# Fitting a nanobody to the helix and strands of a DUF4177 protein

A surface that mixes exposed nonpolar side chains with both kinds of charge poses an awkward problem: a binder has to cover the greasy parts without stranding charged groups away from water or a partner. The site on this DUF4177 domain-containing protein from the Microgenomates group was such a surface. All structures and outcomes here were computed, and none was tested experimentally.

Target sequence: MAEKWKYKRIVAVKSDGLVVQIDGVAQTDRHGTDIDRMLEMYGDAGYKLIATNDTTFGGTPAIQYVFMASAGPLRD

Starting nanobody: EVQLQASGGGLVQAGGSLRLSCAASRSISNIMADGWYRQAPGKQRELVASIFSNGDTLYPDSVKGRFAISRDNAENTVYLQMNSLKPEDTAVYYCNTDARGHPDFWGQGTQVTVSS

Backbone model:
Amino acid sequence: MAEKWKYKRIVAVKSDGLVVQIDGVAQTDRHGTDIDRMLEMYGDAGYKLIATNDTTFGGTPAIQYVFMASAGPLRD
Amino acid sequence: EVQLQASGGGLVQAGGSLRLSCAASRSISNIMADGWYRQAPGKQRELVASIFSNGDTLYPDSVKGRFAISRDNAENTVYLQMNSLKPEDTAVYYCNTDARGHPDFWGQGTQVTVSS
């Protein structure tokens, strides 16, 4: 039976790893947690990091991190 | 099917406090994280607090030190304590539970209005 997947997207400033966006939704406010801490928290919770992409946040170089987890079997 | 019920919103003066509750209709296994989101009119939804399965928490700078998320596993309930409320905290607040092997669970919104 095929599996459904769900994803979280985290954006962090490339130069210092400061997280500036969570879950693909634009956040106008900075989070005080860096990406290394975020990776630890998400990994401990059971998410798998599956991709990173170069991007920008407000013109500042950034990296998008994509995490994946099971959302259960596909529905009819 | 699990249902999340968000409650505790209301009208409060600036500087005041509110406690939001998010009760699940039954226990949820394999919880990875619980969260509170908010959406003000004309704005995008934003995360305001997360609590992970190991107890770690995450807050944006705008609410850090003012908001506290907690979970009571015995009551299947997640709380958001909101202190030192400001007019910019006015929004509909939504709770979410993220559990491995399930689509995300979302509660209905509860309105928080902070008057100056």
């Amino acid at each position: 039976m095929a599996e459904k997947w769900k994803y979280k997207r985290i954006v962090a400033v490339k130069s210092d790893g400061l997280v500036v966006q969570i879950d693909g939704v634009a956040q106008t406010d900075r989070h005080g947690t860096d990406i290394d801490r975020m990776l630890e928290m998400y990994g401990d919770a059971g998410y798998k990091l599956i991709a990173t992409n170069d991007t920008t946040f407000g013109g500042t170089p950034a990296i998008q991190y994509v995490f994946m987890a099971s959302a259960g079997p596909l529905r009819d | 099917e699990v249902q999340l019920q968000a409650s505790g919103g209301g009208l409060v003066q600036a500087g005041g406090s509110l406690r939001l509750s998010c009760a699940a209709s039954r226990s949820i296994s394999n919880i990875m994280a619980d969260g509170w989101y908010r959406q003000a009119p004309g704005k995008q939804r934003e995360l305001v607090a997360s609590i992970f399965s190991n107890g770690d928490t995450l807050y944006p700078d705008s609410v850090k030190g003012r908001f506290a998320i907690s979970r009571d596993n015995a009551e299947n309930t997640v709380y958001l304590q909101m202190n030192s409320l400001k007019p910019e905290d006015t929004a509909v607040y939504y709770c979410n539970t993220d559990a491995r092997g399930h689509p995300d669970f979302w509660g209905q919104g509860t309105q928080v209005t902070v008057s100056s």

Numbering runs sequentially along each chain, with no antibody scheme, and every replacement was in the binder. Initially, CDR2 lay against a target helix, CDR1 sat at that helix's end, and CDR3 met the neighbouring strands. Each variant was built on, and compared with, the best design so far, called the baseline.

## CDR3 and the strand lysines

The first variant combined p.Tyr59Pro, p.Asp98Glu and p.His102Thr, and it was predicted to bind more tightly than the starting design. In CDR3, Asp98 had formed salt bridges with target Lys6 and Lys8. The longer Glu98 kept the Lys8 bridge and a hydrogen bond to target Tyr47, while Thr102 preserved the backbone hydrogen bond to target Lys6. Position 59 in CDR2 only grazed the target before and after. These contacts did not explain the gain or single out a replacement, and all three were carried forward.

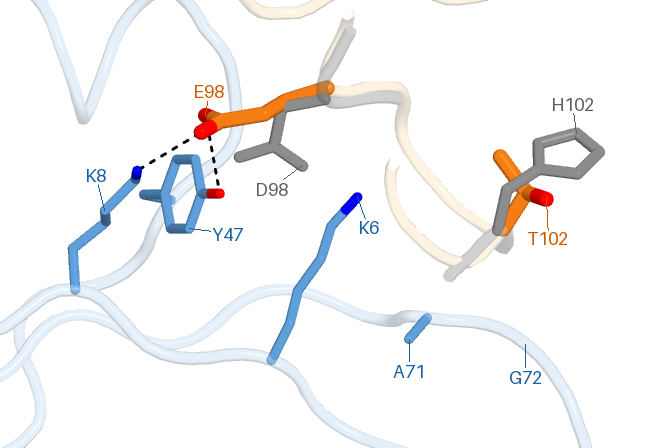
The replacements p.Asp98Glu and p.His102Thr near target Lys6, Lys8 and Tyr47, with old side chains gray, new ones orange and target residues blue. In every panel, a dashed line is a polar contact in that particular model; the text counts only contacts that most of the models share.

## The helix face and its far end

Introducing p.Ser53Arg, p.Asp56Arg and p.Arg100Trp gave an improvement in predicted binding. In CDR2, Ser53 had merely brushed target Ala45, whereas Arg53 rested against it and hydrogen-bonded to the backbone of target Asp44. Arg56 stayed against target Met41 and added a salt bridge with target Glu40, despite the like charge of target Arg37 nearby.

In CDR3, position 100 traded a hydrogen bond to the backbone of target Ala45 for packing against target Gly46, Ala69 and Ser70, small residues that plausibly left room for a broad indole ring. The three replacements entered the baseline together.

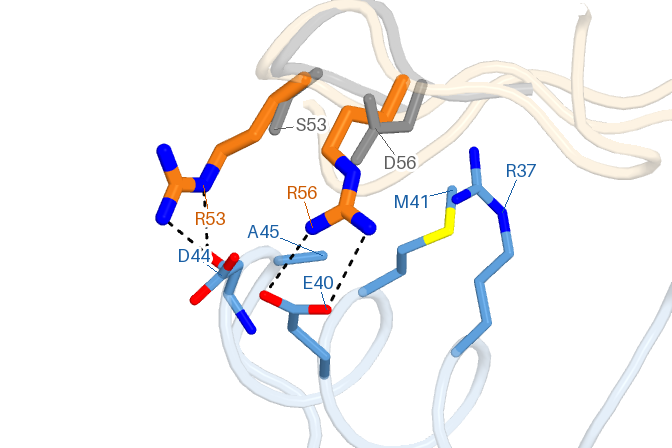
The replacements p.Asp56Arg and p.Ser53Arg with target Arg37, Glu40, Met41, Asp44 and Ala45.

For p.Met32Phe, p.Arg56Tyr and p.Trp100Thr, the computed outcome was a far looser binder than the baseline. Met32 in CDR1 had nestled among target Ala45, Gly46, Tyr47 and Ala69, but the stiffer Phe32 met target Tyr42 and Ala45. Tyr56 gave up the salt bridge, hydrogen-bonding to target Thr33 and lying against target Arg37 and Met41. The small Thr100 packed only against target Ala45. The whole binder shifted, and its framework lost contacts with target Val25 and Thr28, so the damage could not be assigned to one position.

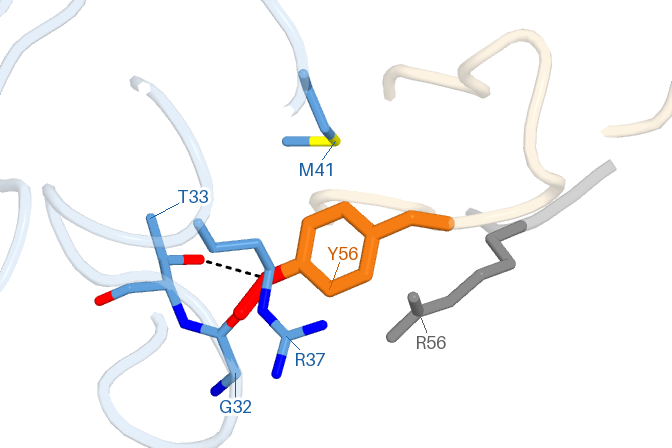
The replacement p.Arg56Tyr near target Thr33, Arg37 and Met41, with the old binder laid onto the new pose.

Versus the baseline, the variant with p.Phe52Leu, p.Arg53Lys and p.Thr57Val was predicted to bind far worse. Phe52 in CDR2 had covered target Met41, Tyr42 and Ala45, Arg53 had bonded to the helix backbone, and the backbone of Thr57 had bonded to target Arg37. The variant could not be placed reliably, leaving no new contacts to inspect. Losing the flat aromatic ring was one possible cause.

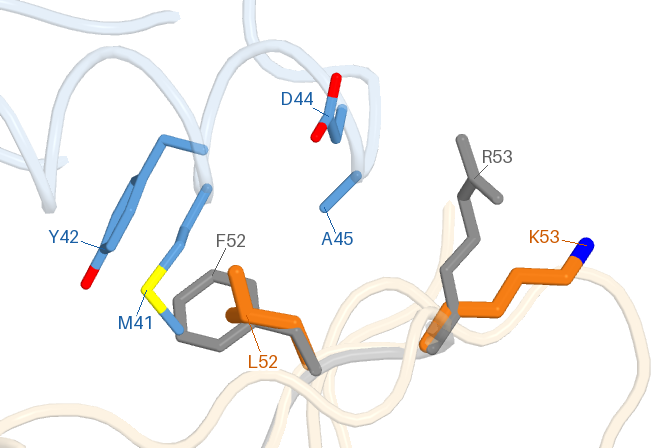
The replacements p.Phe52Leu and p.Arg53Lys, laid onto the earlier pose beside target Met41, Tyr42, Asp44 and Ala45.

For p.Ala33Val alone, the predicted outcome was a gain of affinity. Ala33 in CDR1 had made no consistent target contact, and Val33 just reached target Tyr47. Elsewhere, binder Thr57 lost its bond to target Arg37, and binder Pro60 left target Gly32. The extra methyl groups may have filled a gap or steadied the loop, though so light a contact hardly explained the result. Val33 was kept.

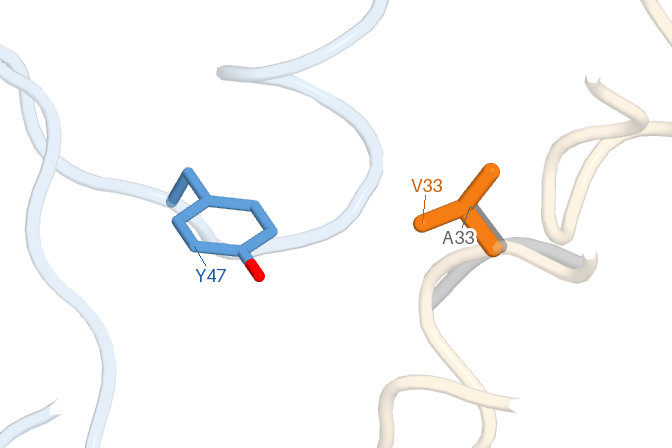
The replacement p.Ala33Val beside target Tyr47.

## The CDR3 backbone and the patch around target Ser70

Next came p.Gly101Glu, and the resulting binder was modelled as looser than the baseline. The backbone-to-backbone hydrogen bond between this CDR3 position and target Ser70 survived, and binder Tyr37 even gained a hydrogen bond to target Lys8. The contacts therefore did not account for the decline. Glycine may have allowed a loop shape that was less comfortable with a side chain attached.

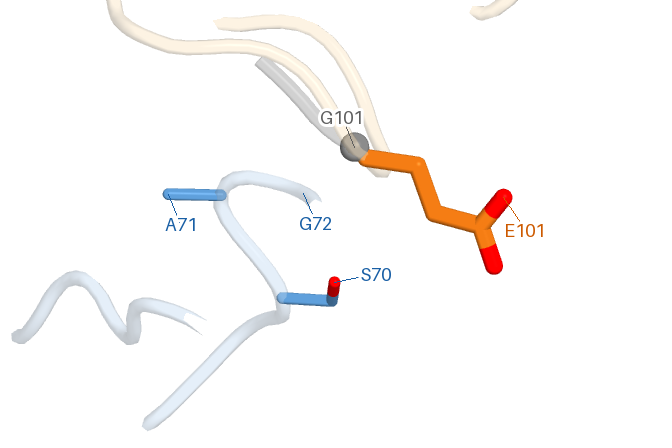
The replacement p.Gly101Glu with target Ser70, Ala71 and Gly72.

Introducing p.Met32Arg, p.Glu98Asp and p.Thr102Asn brought a steep decline in predicted binding. Arg32 still lay against target Tyr47 and Ala69 and bonded to the backbone of target Ala45 and Ser70, but it put a charge where methionine had offered nonpolar surface. Asp98 touched target Lys6 and kept the Tyr47 bond while losing the bridge to target Lys8, and Asn102 made no lasting contact. The binder moved, drawing Trp100 off target Gly46 and Ala69. A new salt bridge from binder Arg56 to target Asp44 evidently did not compensate.

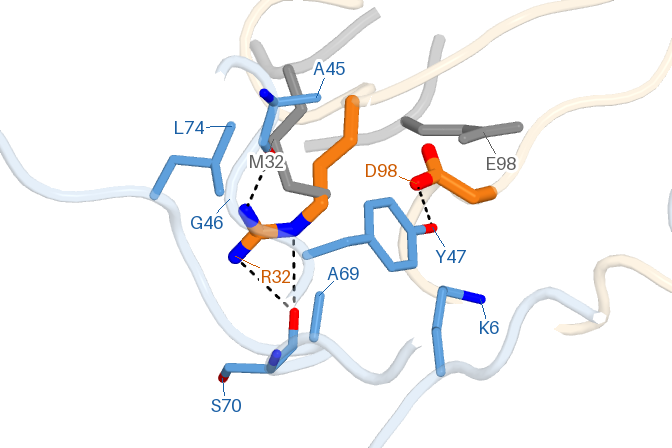
The replacements p.Met32Arg and p.Glu98Asp with target Lys6, Ala45, Tyr47, Ala69 and Ser70.

## CDR2 around target Met41

With p.Phe52Ile, p.Arg53Ile and p.Arg56Tyr, the computed outcome was a much looser binder. Ile52 touched target Met41, Asp44 and Ala45 but missed target Tyr42, which the phenyl ring had reached. Ile53, whose side chain cannot donate hydrogen bonds, lost steady contact with the helix. Tyr56 leaned on target Glu40 without arginine's charge pairing or its contact with target Met41. Both packing and polar losses probably contributed.

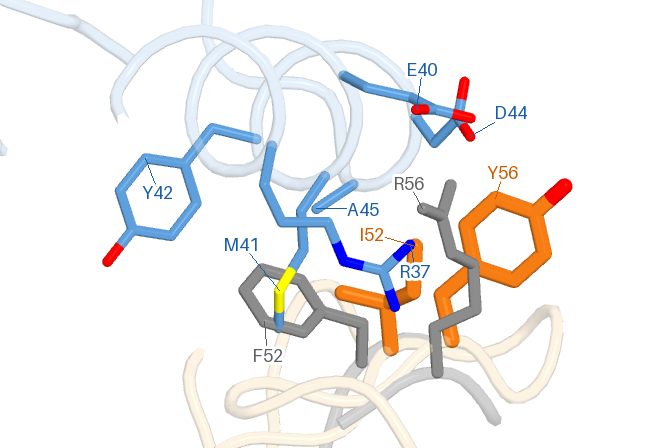
The replacements p.Phe52Ile and p.Arg56Tyr with target Glu40, Met41, Tyr42, Asp44 and Ala45.

Against the baseline, the combination of p.Phe52Leu, p.Thr57Pro and p.Thr102Asn was expected to bind far worse. No dependable pose emerged. Thr57 had only skimmed target Met41, but proline could have distorted the CDR2 backbone. The variant also removed the Phe52 ring from the helix and altered the residue that bonded through its backbone to target Lys6, so several explanations remained open.

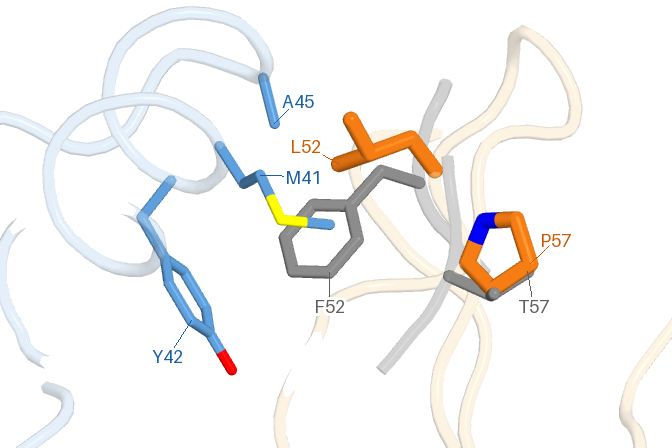
The replacements p.Phe52Leu and p.Thr57Pro, laid onto the earlier pose near target Met41, Tyr42 and Ala45.

For p.Thr57Ile, the prediction was essentially no change in affinity. Both side chains made only glancing contact with target Met41, although binder Pro60 lost its packing against target Arg37. Swapping one beta-branched residue for another seemed tolerable at this peripheral spot, with little need for the hydroxyl. The baseline retained Thr57.

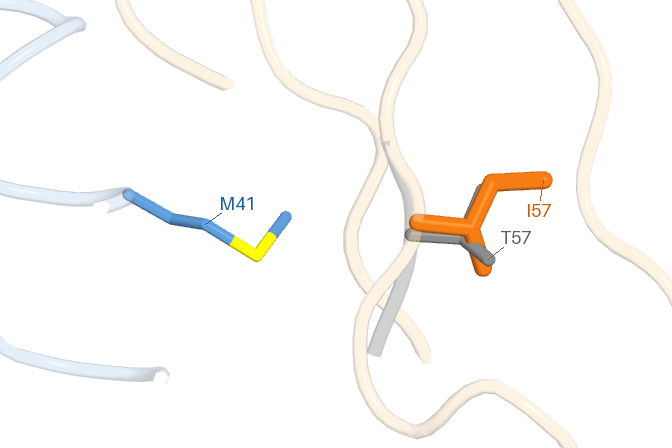
The replacement p.Thr57Ile beside target Met41.

Another variant carried p.Phe52Met, p.Arg56Ile and p.Thr102Asn, and it was modelled as a far looser binder. Its placement was too uncertain to read contacts from. Flexible methionine may have been a poor substitute for the ring over target Met41 and Tyr42, and isoleucine could not reproduce the salt bridge to target Glu40. Any effect of Asn102 near target Lys6 was inseparable from these.

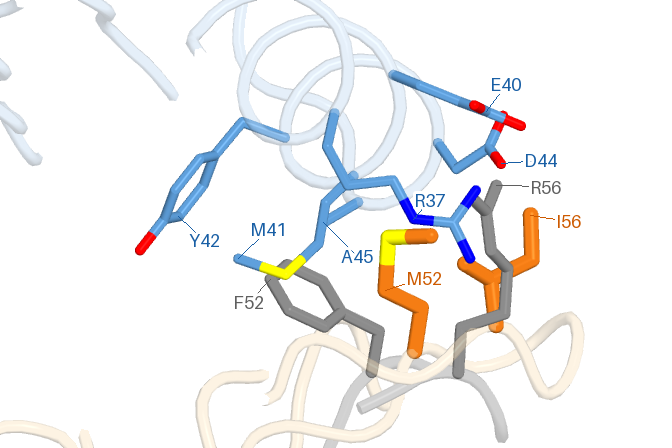
The replacements p.Phe52Met and p.Arg56Ile with target Arg37, Glu40, Met41 and Tyr42.

## From the helix end across to the strands

Introducing p.Arg53Trp, p.Gly101Trp and p.Pro103Asp produced a large decline in predicted binding. Arg53 had bonded to the backbone of target Asp44 and Ala45, Gly101 had paired with target Ser70, and Pro103 had lightly touched target Lys4, Lys6 and Ala71. The variant found no convincing position on the target. Two bulky rings and the loss of proline's rigidity could have disturbed either loop.

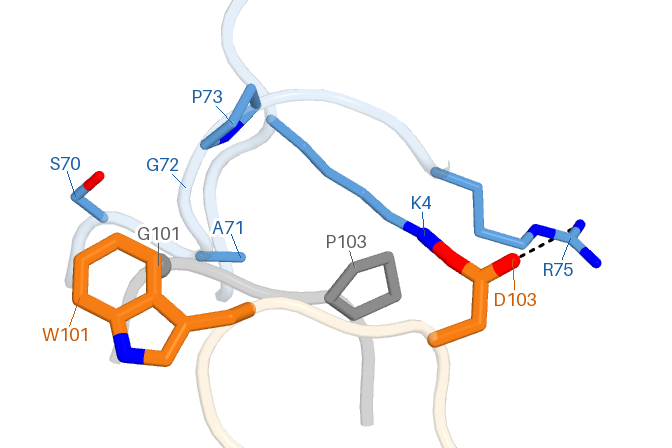
The replacements p.Gly101Trp and p.Pro103Asp near target Lys4, Ser70, Ala71 and Gly72.

For the reversion p.Arg53Ser, the computed outcome was a binder roughly on par with the baseline. Serine gave up the hydrogen bonds to the backbone of target Asp44 and Ala45 and scarcely reached the latter. Those bonds may have earned little once the cost of desolvating and ordering arginine was paid. This suggested that the earlier gain owed more to Arg56, Trp100 or both. Arg53 nevertheless stayed in the baseline.

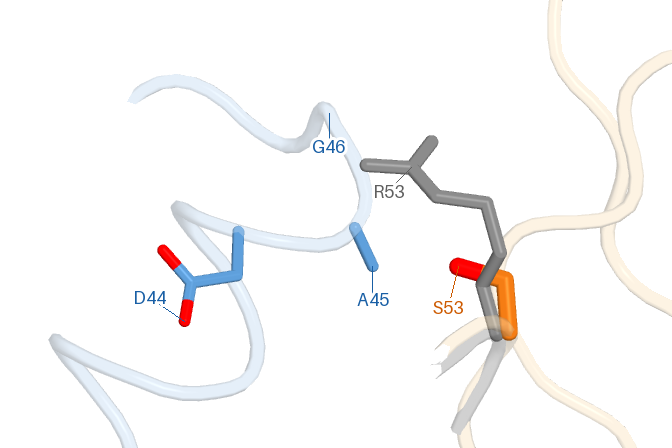
The replacement p.Arg53Ser with target Asp44, Ala45 and Gly46.

Compared with the baseline, p.Phe52Trp was predicted to bind far worse. Phenylalanine had fitted against target Met41, Tyr42 and Ala45, whereas tryptophan yielded no trustworthy complex. Because this replacement came alone, it indicated that aromatic character was not enough. The larger indole probably did not fit the available space.

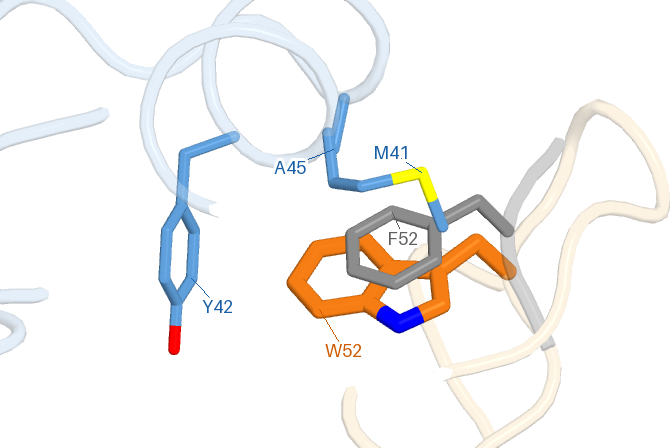
The replacement p.Phe52Trp with target Met41, Tyr42 and Ala45.

For p.Phe52Glu, p.Gly101Asp and p.Asp104Gly, the predicted outcome was a large loss of affinity. With no reliable pose, only the old contacts offered clues. A carboxylate replaced the ring on the helix's nonpolar patch, another replaced the glycine paired with target Ser70, and CDR3 lost the Asp104 side chain that had bridged to target Lys6. Any of these could have been costly.

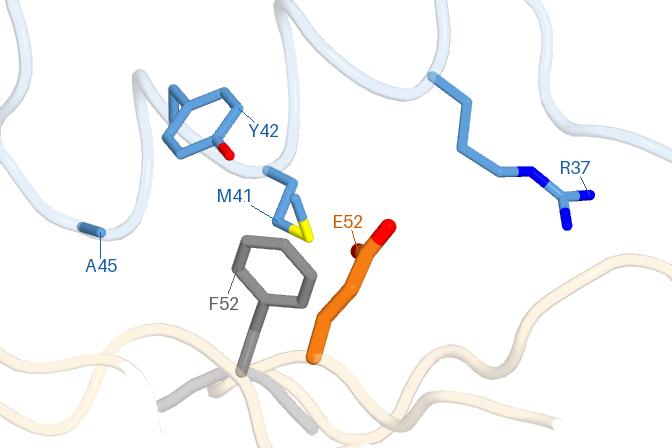
The replacement p.Phe52Glu near target Arg37, Met41, Tyr42 and Ala45.

When p.Glu98Val was evaluated, the resulting binder was modelled as far looser than the baseline. Glu98 had paired with target Lys8 and hydrogen-bonded to target Tyr47. Valine's short nonpolar side chain could do neither, which plausibly explained why the variant could not be positioned with confidence.

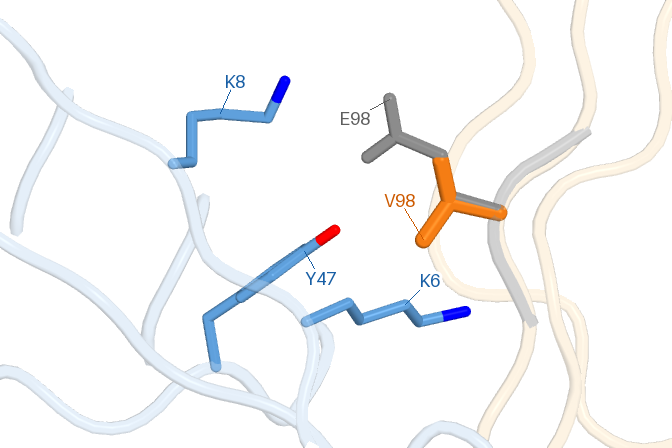
The replacement p.Glu98Val, laid onto the earlier pose beside target Lys6, Lys8 and Tyr47.

## The whole interface

The best design overall was the baseline established by p.Ala33Val, which also carried p.Ser53Arg, p.Asp56Arg, p.Tyr59Pro, p.Asp98Glu, p.Arg100Trp and p.His102Thr. It was predicted to bind far better than the starting nanobody, with moderate confidence in the modelled interface.

Final sequence: EVQLQASGGGLVQAGGSLRLSCAASRSISNIMVDGWYRQAPGKQRELVASIFRNGRTLPPDSVKGRFAISRDNAENTVYLQMNSLKPEDTAVYYCNTEAWGTPDFWGQGTQVTVSS

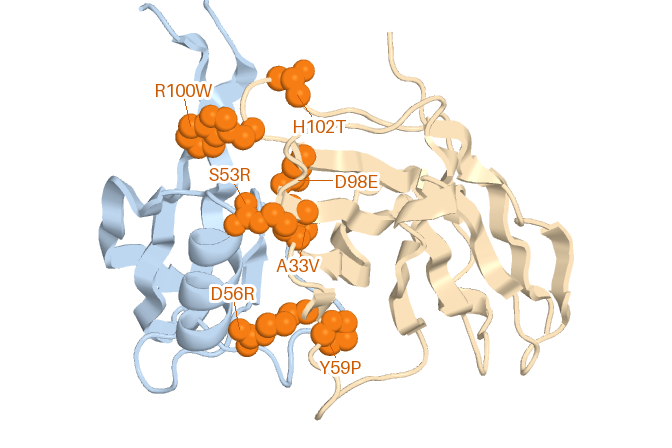
The final complex, with the target pale blue, the binder pale orange and side chains that differ from the start as orange spheres.

The predictions favored a binder that covered the helix's nonpolar patch and met the strand lysines with acids. The clearest evidence, from single replacements, supported phenylalanine at binder position 52 against target Met41, Tyr42 and Ala45, and a carboxylate at 98 facing target Lys8 and Tyr47. Single replacements also favored valine over alanine at binder position 33 and glycine over glutamate at 101.

Support for the binder's flexible, nonpolar Met32, its Arg56 beside target Glu40, its broad Trp100 and its Asp104 beside target Lys6 came only from combined changes, as did the preference for glutamate over aspartate at 98. Binder positions 53 and 57 looked more forgiving, accepting serine and isoleucine respectively.

The predictions argued against enlarging the binder's Phe52 or making position 98 nonpolar, and every variant that replaced Phe52 or Gly101 fared worse. An extra hydrogen bond or salt bridge was not, by itself, a dependable sign of better predicted binding.